# Side-chain changes in a minibinder against a Poales VHS domain protein

The surface this binder covers is mostly one target helix, where exposed aromatic and aliphatic side chains alternate with charged and polar ones, plus the edge of a neighboring helix and some loop. The target is a VHS domain-containing protein from Poales, and the sequence may be just one domain of it.

Target sequence: MYPVGTAPRPGSRLPAASRVDKATSHLLQGPDWAVNLEICDTLNADRWQTKDAVKAVKKRLQNKDPKVQFFTLTLLETMMKNCGEYVHSEVAELHVLQEMVKIVQKKHDMQVKDKILILLDSWQEAFGGPGGKYPQYYWSYIELKVWLQIFPQCKPHTFQQNQSSIHFCGAKNMP

Starting binder, 68 residues: MENMTKEELYEEFKKIFEELKKAGLPQEFVDEFEELLKKFEENNGKSAIKELIKLLKKILKYIRKAYQ

Computed backbone of the complex, before any changes:
């Protein structure tokens, strides 16, 4: 135990929430798995930090930089996989899903949009859909599916297969 | 409609309809959706597409209010 005012080992005295900015820095070359898992370990050891950590994640999603958004989604995915239901509950309650929905509905990076759709699809299925324990995941997912039916030009690249080039050979949409 | 055949577009609307019906959407939305899908199939689809989009916008508004 270190006295107050000494320089203790980094991370041993820092809340999980304070590491979120480091884990999601636009300067990263790729996900920092060590920091991401360290955040998860801290939350698993002390569930009382969960709300603040999820709030920090939400704040980083609001950053307009698509690299920050993508690393934040990667951290969030890691937390959802490695932490218990306190993380699942706080994500559902703290409007993180609403931030994810907003990103898809705005003209942002297509890789970020694709990541969000993949995550929400996986989570809504894992939590049992509209009748499951956390229906917020399902309703966020279905909101986006309805949105993409209204505005199909907003679909991510992975859903825009080039089958239409066969349909346009010689016939359609000629000026 | 733009890069899709009429049949492909019909199947897309039908797919989202089945998912919304499974979700337990109010019956008035389900009934209106079903009626508009029949219209789409029976005519050239432009009027039905506009009405389906209007209905999806109503459904979106409902989802946002109910589950904010």
């Amino acid at each position: 135990m270190y006295p107050v005012g000494t320089a203790p080992r980094p991370g041993s005295r820092l809340p999980a929430a304070s590491r979120v900015d480091k884990a999601t820095s636009h300067l990263l070359q790729g996900p920092d798995w060590a920091v991401n898992l360290e955040i998860c370990d801290t939350l698993n050891a002390d569930r009382w930090q969960t709300k603040d950590a999820v709030k920090a994640v939400k704040k980083r999603l609001q950053n307009k930089d698509p690299k920050v958004q993508f690393f934040t989604l990667t951290l969030l995915e890691t937390m959802m996989k490695n932490c218990g239901e306190y993380v699942h509950s706080e994500v559902a309650e703290l409007h993180v899903l609403q931030e994810m929905v907003k990103i898809v509905q705005k003209k942002h990076d297509m890789q970020v949009k694709d990541k969000i759709l993949i995550l929400l699809d996986s989570w809504q299925e894992a939590f049992g859909g509209p009748g499951g324990k956390y229906p917020q995941y399902y309703w966020s997912y279905i909101e986006l599916k309805v949105w993409l039916q209204i505005f199909p030009q907003c679909k991510p690249h992975t859903f825009q297969q080039n089958q239409s080039s066969i349909h346009f050979c010689g016939a359609k949409n000629m000026p | 409609m733009e890069n899709m055949t009429k049949e492909e577009l019909y199947e897309e609307f039908k797919k989202i309809f089945e998912e919304l019906k499974k979700a337990g959407l109010p019956q008035e939305f389900v009934d209106e959706f079903e009626e508009l899908l029949k219209k789409f199939e029976e005519n050239n689809g432009k009027s039905a597409i506009k009405e389906l989009i209007k209905l999806l916008k109503k459904i979106l508004k409902y989802i946002r209010k109910a589950y904010q």

The binder's first helix lies along target Y138, I142, K145, V146 and Q149, while its third covers target W139, E143, V146 and I150. All structures and binding changes here are computed, reflecting how a structure prediction model judges each variant's interface, and none is measured. Each candidate is made from the current lead and compared with it.

## 1. A23K

A23K is predicted to destabilize the complex severely. A23, on the binder's first helix, rests against target Y138, and with lysine there the model finds no reliable binding arrangement. A long, charged side chain probably cannot fit where a methyl group sits. The starting design remains the current lead.

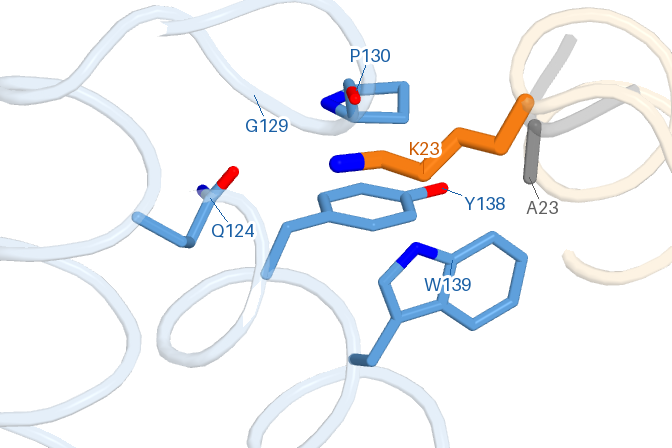
A23K overlaid on the earlier pose near target P130, Y138 and W139, with the old side chain gray, the new one orange and target residues blue. The close-ups each come from a single predicted structure, whose polar contacts are dashed; the text follows the consensus of the predictions, so the two can differ.

## 2. I53F

A large destabilization is predicted for I53F, so it is dropped. Both side chains touch target I150 from the third helix, but binder L20 now loses its contact with target V146. The larger ring may shift the binder enough to loosen the hydrophobic packing elsewhere.

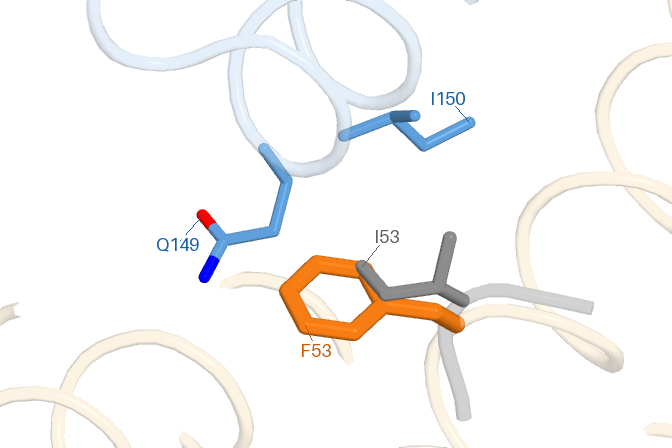
I53F beside target Q149 and I150.

## 3. K39E

K39E leaves predicted stability about the same and is not kept. Neither side chain at this position on the second helix makes consistent contact with the target, which likely explains why reversing the charge matters so little.

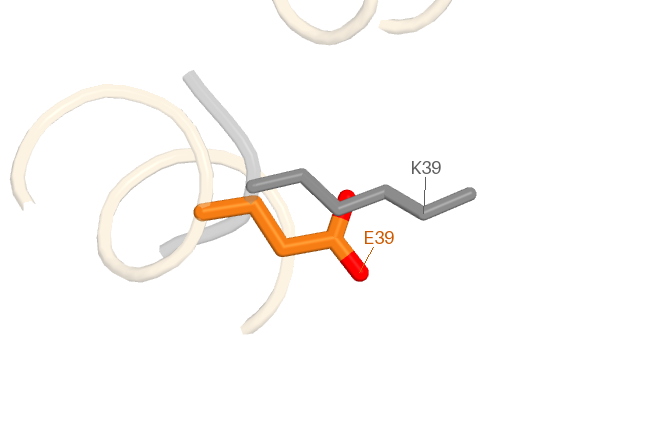
K39E, with no target residue close enough to draw.

## 4. K57F

With K57F, the complex is predicted to be about as stable as before. The lysine, on the third helix, lies against target I150, and phenylalanine keeps that contact while also reaching target F151 and M174. These are suitable partners for an aromatic ring, yet the added contact brings no clear gain. K57 stays.

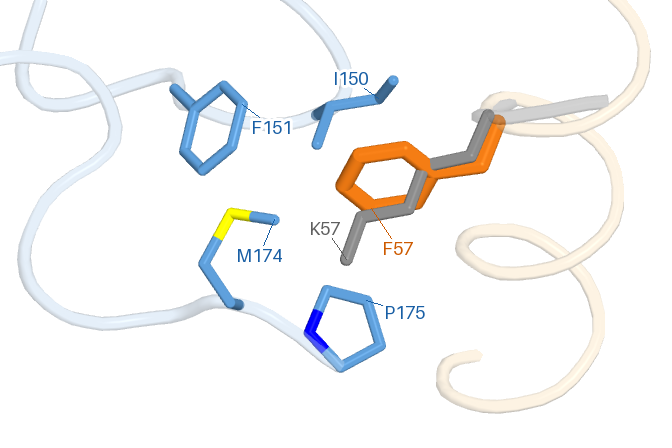
K57F with target I150, F151, M174 and P175.

## 5. Y67I

Y67I is predicted to destabilize the complex and is set aside. Y67, at the end of the third helix, leans on target W139, as does the isoleucine. A short, branched side chain presumably covers the flat tryptophan less well than a ring does.

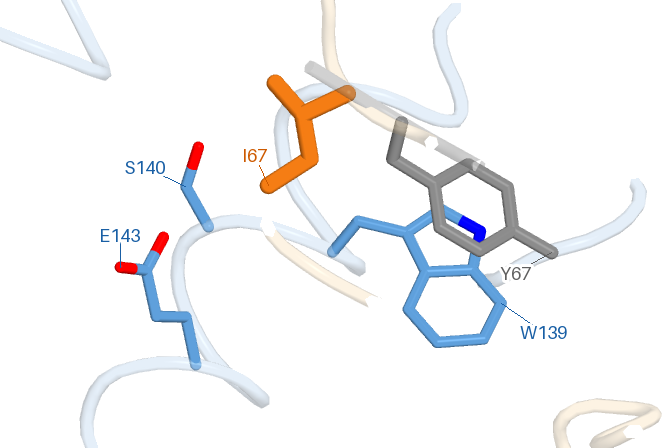
Y67I near target W139, S140 and E143.

## 6. M4K

M4K is predicted to stabilize the complex and joins the current lead. The methionine, early in the first helix, has no persistent target contact, while the lysine comes near target K155. Like charges should repel, so the contacts do not explain the gain.

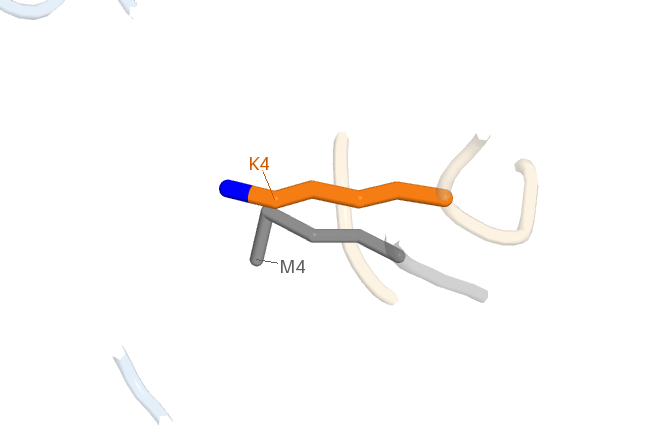
M4K, with no target residue near enough to show.

## 7. Y67F

Predicted stability holds roughly steady with Y67F. Phenylalanine still sits against target W139, suggesting that the ring matters more than the tyrosine hydroxyl. Binder R64 loses its close packing with target E143 at no evident cost. The current lead keeps Y67.

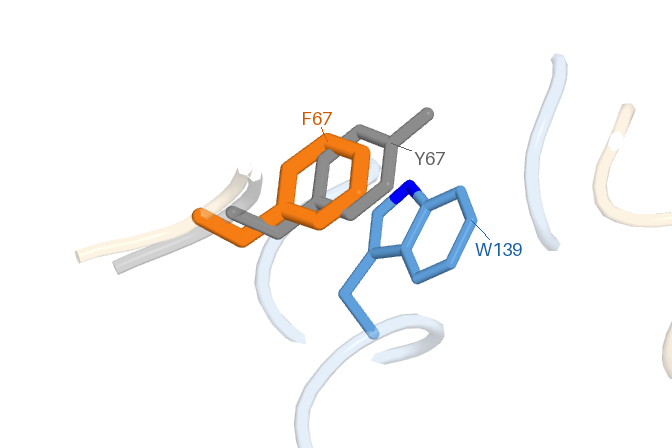
Y67F against target W139.

## 8. I63Y

The model predicts that I63Y strongly destabilizes the complex. In the current lead, I63 on the third helix nestles against target W139 and E143. Tyrosine makes no lasting target contact, and binder L60 also loses touch with target I150. The space seems to suit a compact hydrophobic side chain better than a long ring, and I63 is retained.

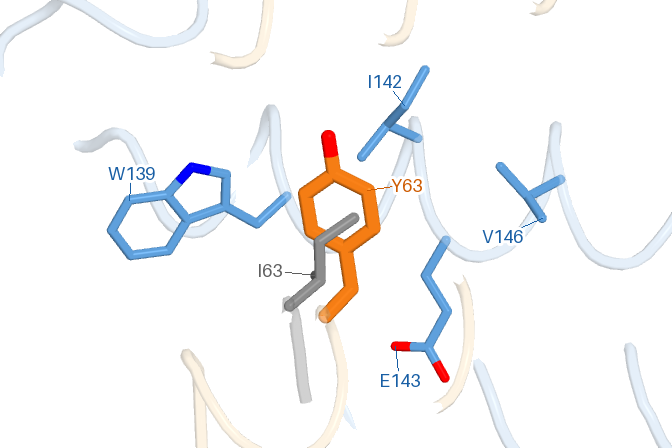
I63Y among target W139, I142, E143 and V146.

## 9. M1N

Stabilization is predicted for M1N, which is carried forward alongside M4K. The binder's N-terminal methionine touches target Q153, whereas asparagine has no regular partner. The salt bridge from binder E19 to target K145 also disappears, as does the contact between binder I63 and target E143. These losses offer no explanation for the improvement.

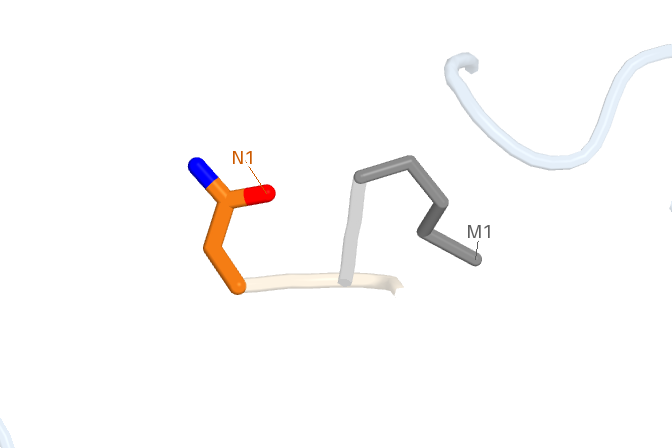
M1N, with the old binder overlaid on the new pose and no target residue within drawing range.

## 10. Y67W

Y67W is predicted to be essentially neutral and is not adopted. Tryptophan keeps the contact with target W139, while binder E19 regains its salt bridge to target K145 and binder A23 picks up target P130. With tyrosine, phenylalanine and tryptophan all comparable and isoleucine worse, position 67 appears to want an aromatic ring of any of these sizes.

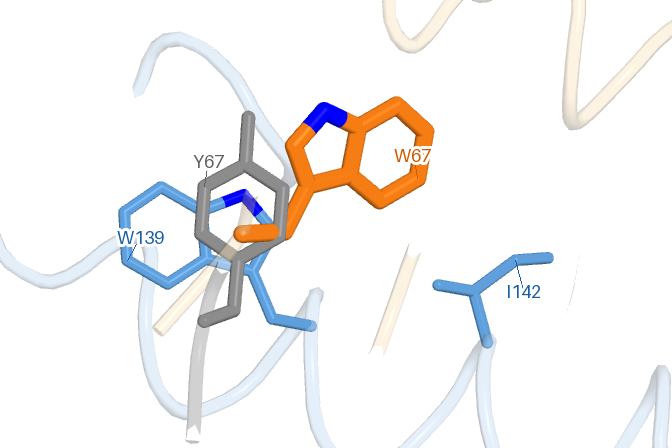
Y67W beside target W139 and I142, with the old binder overlaid on the new pose.

## 11. E12Q

For E12Q, the prediction is little change in stability. In the current lead, E12 on the first helix hydrogen bonds to target Q149. Glutamine instead touches and hydrogen bonds to target Q161, and binder K4 is no longer close to target K155. One polar contact seems to substitute for another, so the charge looks dispensable. E12 stays.

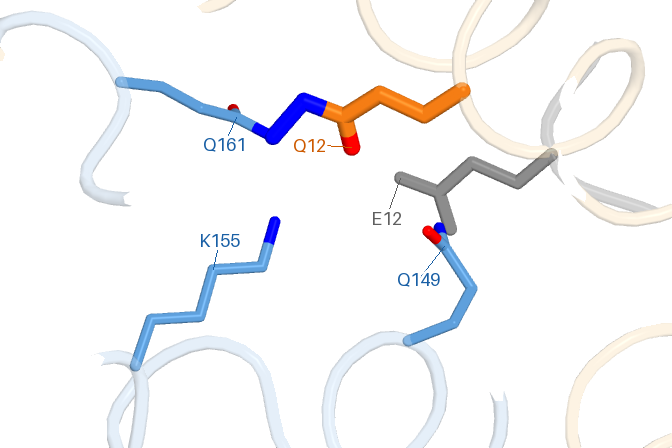
E12Q with target Q149, K155 and Q161.

## 12. L60F + R64E

Together, L60F + R64E are predicted to destabilize the complex greatly, and both are discarded. On the third helix, L60 lies across target E143, V146 and I150, while R64 forms a salt bridge with target E143 and a hydrogen bond with target Q105. The variant has no dependable docked structure. Glutamate facing glutamate is a plausible cause, but this pair cannot separate the effects of its two changes.

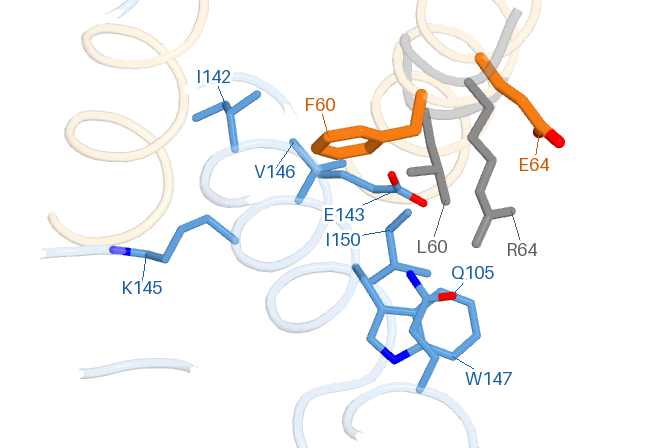
L60F + R64E overlaid on the earlier pose, near target Q105, E143, V146, W147 and I150.

## 13. R64F

R64F is predicted to cause a major loss of stability and is rejected. Phenylalanine can replace neither the salt bridge to target E143 nor the hydrogen bond to target Q105, and the model cannot place the binder with confidence. Replacing the arginine is damaging even without adding a negative charge, which suggests that its polar interactions anchor this end of the helix.

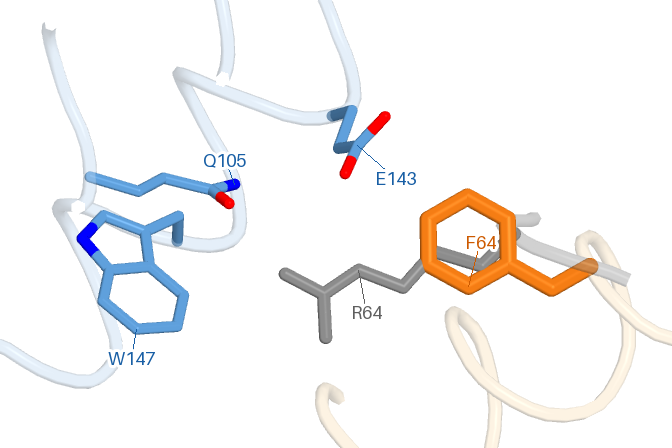
R64F overlaid on the earlier pose, near target Q105, E143 and W147.

## 14. K4Y + A23Y

The prediction for K4Y + A23Y is a sharp destabilization, leaving the current lead unchanged. The binder docks differently. Position 4 moves from near target K155 to lie against target Q149. Where A23 touched target Y138 and W139, Y23 contacts W139 and hydrogen bonds to it and to the backbone of target P130. Crowding at position 23 would fit the A23K result, though K4Y may also contribute.

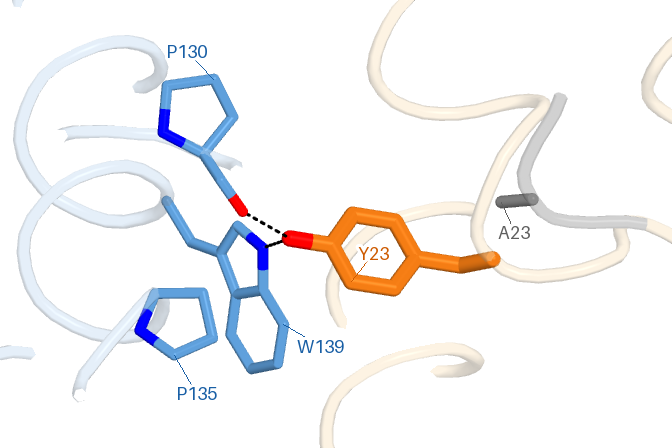
A23Y near target P130, P135 and W139, with the old binder overlaid on the new pose.

## 15. A23G + L60Y

A23G + L60Y is predicted to stabilize the complex, and both changes enter the current lead. Glycine gives up alanine's packing against target Y138 and W139 and makes a backbone hydrogen bond with Y138. Y60 keeps leucine's contacts with target E143 and V146, trades target I150 for W147, and hydrogen bonds to target Q105 and E143. Binder R64 lets go of Q105 but keeps its salt bridge.

Tyrosine plausibly suits this boundary between hydrophobic and polar surface, and glycine may allow a closer approach. Neither change is tested alone, so the credit belongs to the pair.

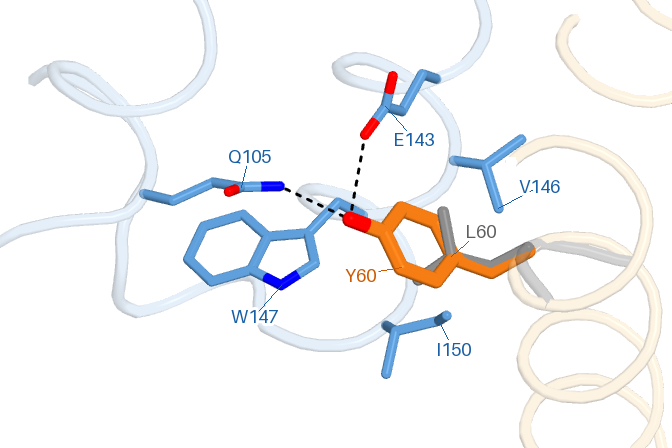
L60Y among target Q105, E143, V146, W147 and I150, with the old binder overlaid on the new pose.

## What the predictions favor

The best design carries M1N + M4K + A23G + L60Y. Its complex is predicted to be far more stable than the starting one, with a confidently modelled interface.

Final binder: NENKTKEELYEEFKKIFEELKKGGLPQEFVDEFEELLKKFEENNGKSAIKELIKLLKKIYKYIRKAYQ

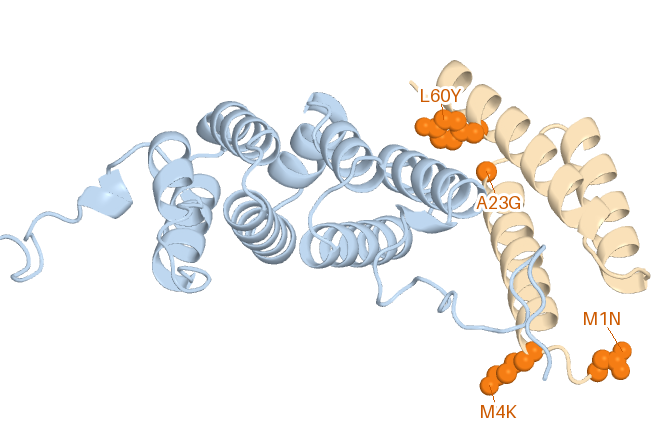
The whole final complex, with the target pale blue, the binder pale orange and side chains that differ from the start as orange spheres.

The predictions favor aliphatic side chains over the target's hydrophobic strip, with binder I16, L20, I53 and L56 together covering target I142, V146 and I150. Target W139 is best met by a compact isoleucine at binder position 63 and an aromatic ring at 67. Around target E143 and Q105, the favored arrangement is arginine at 64 for the salt bridge and tyrosine at 60 for packing and hydrogen bonds, combined with glycine at 23 beside target Y138.

Binder positions 12, 39 and 57 tolerate the changes tried, and N1 and K4 are favored for reasons the contacts leave unclear. The things to avoid are large side chains at 23, bulky rings at 53 or 63, giving up the ring at 67, and removing the arginine that faces target E143.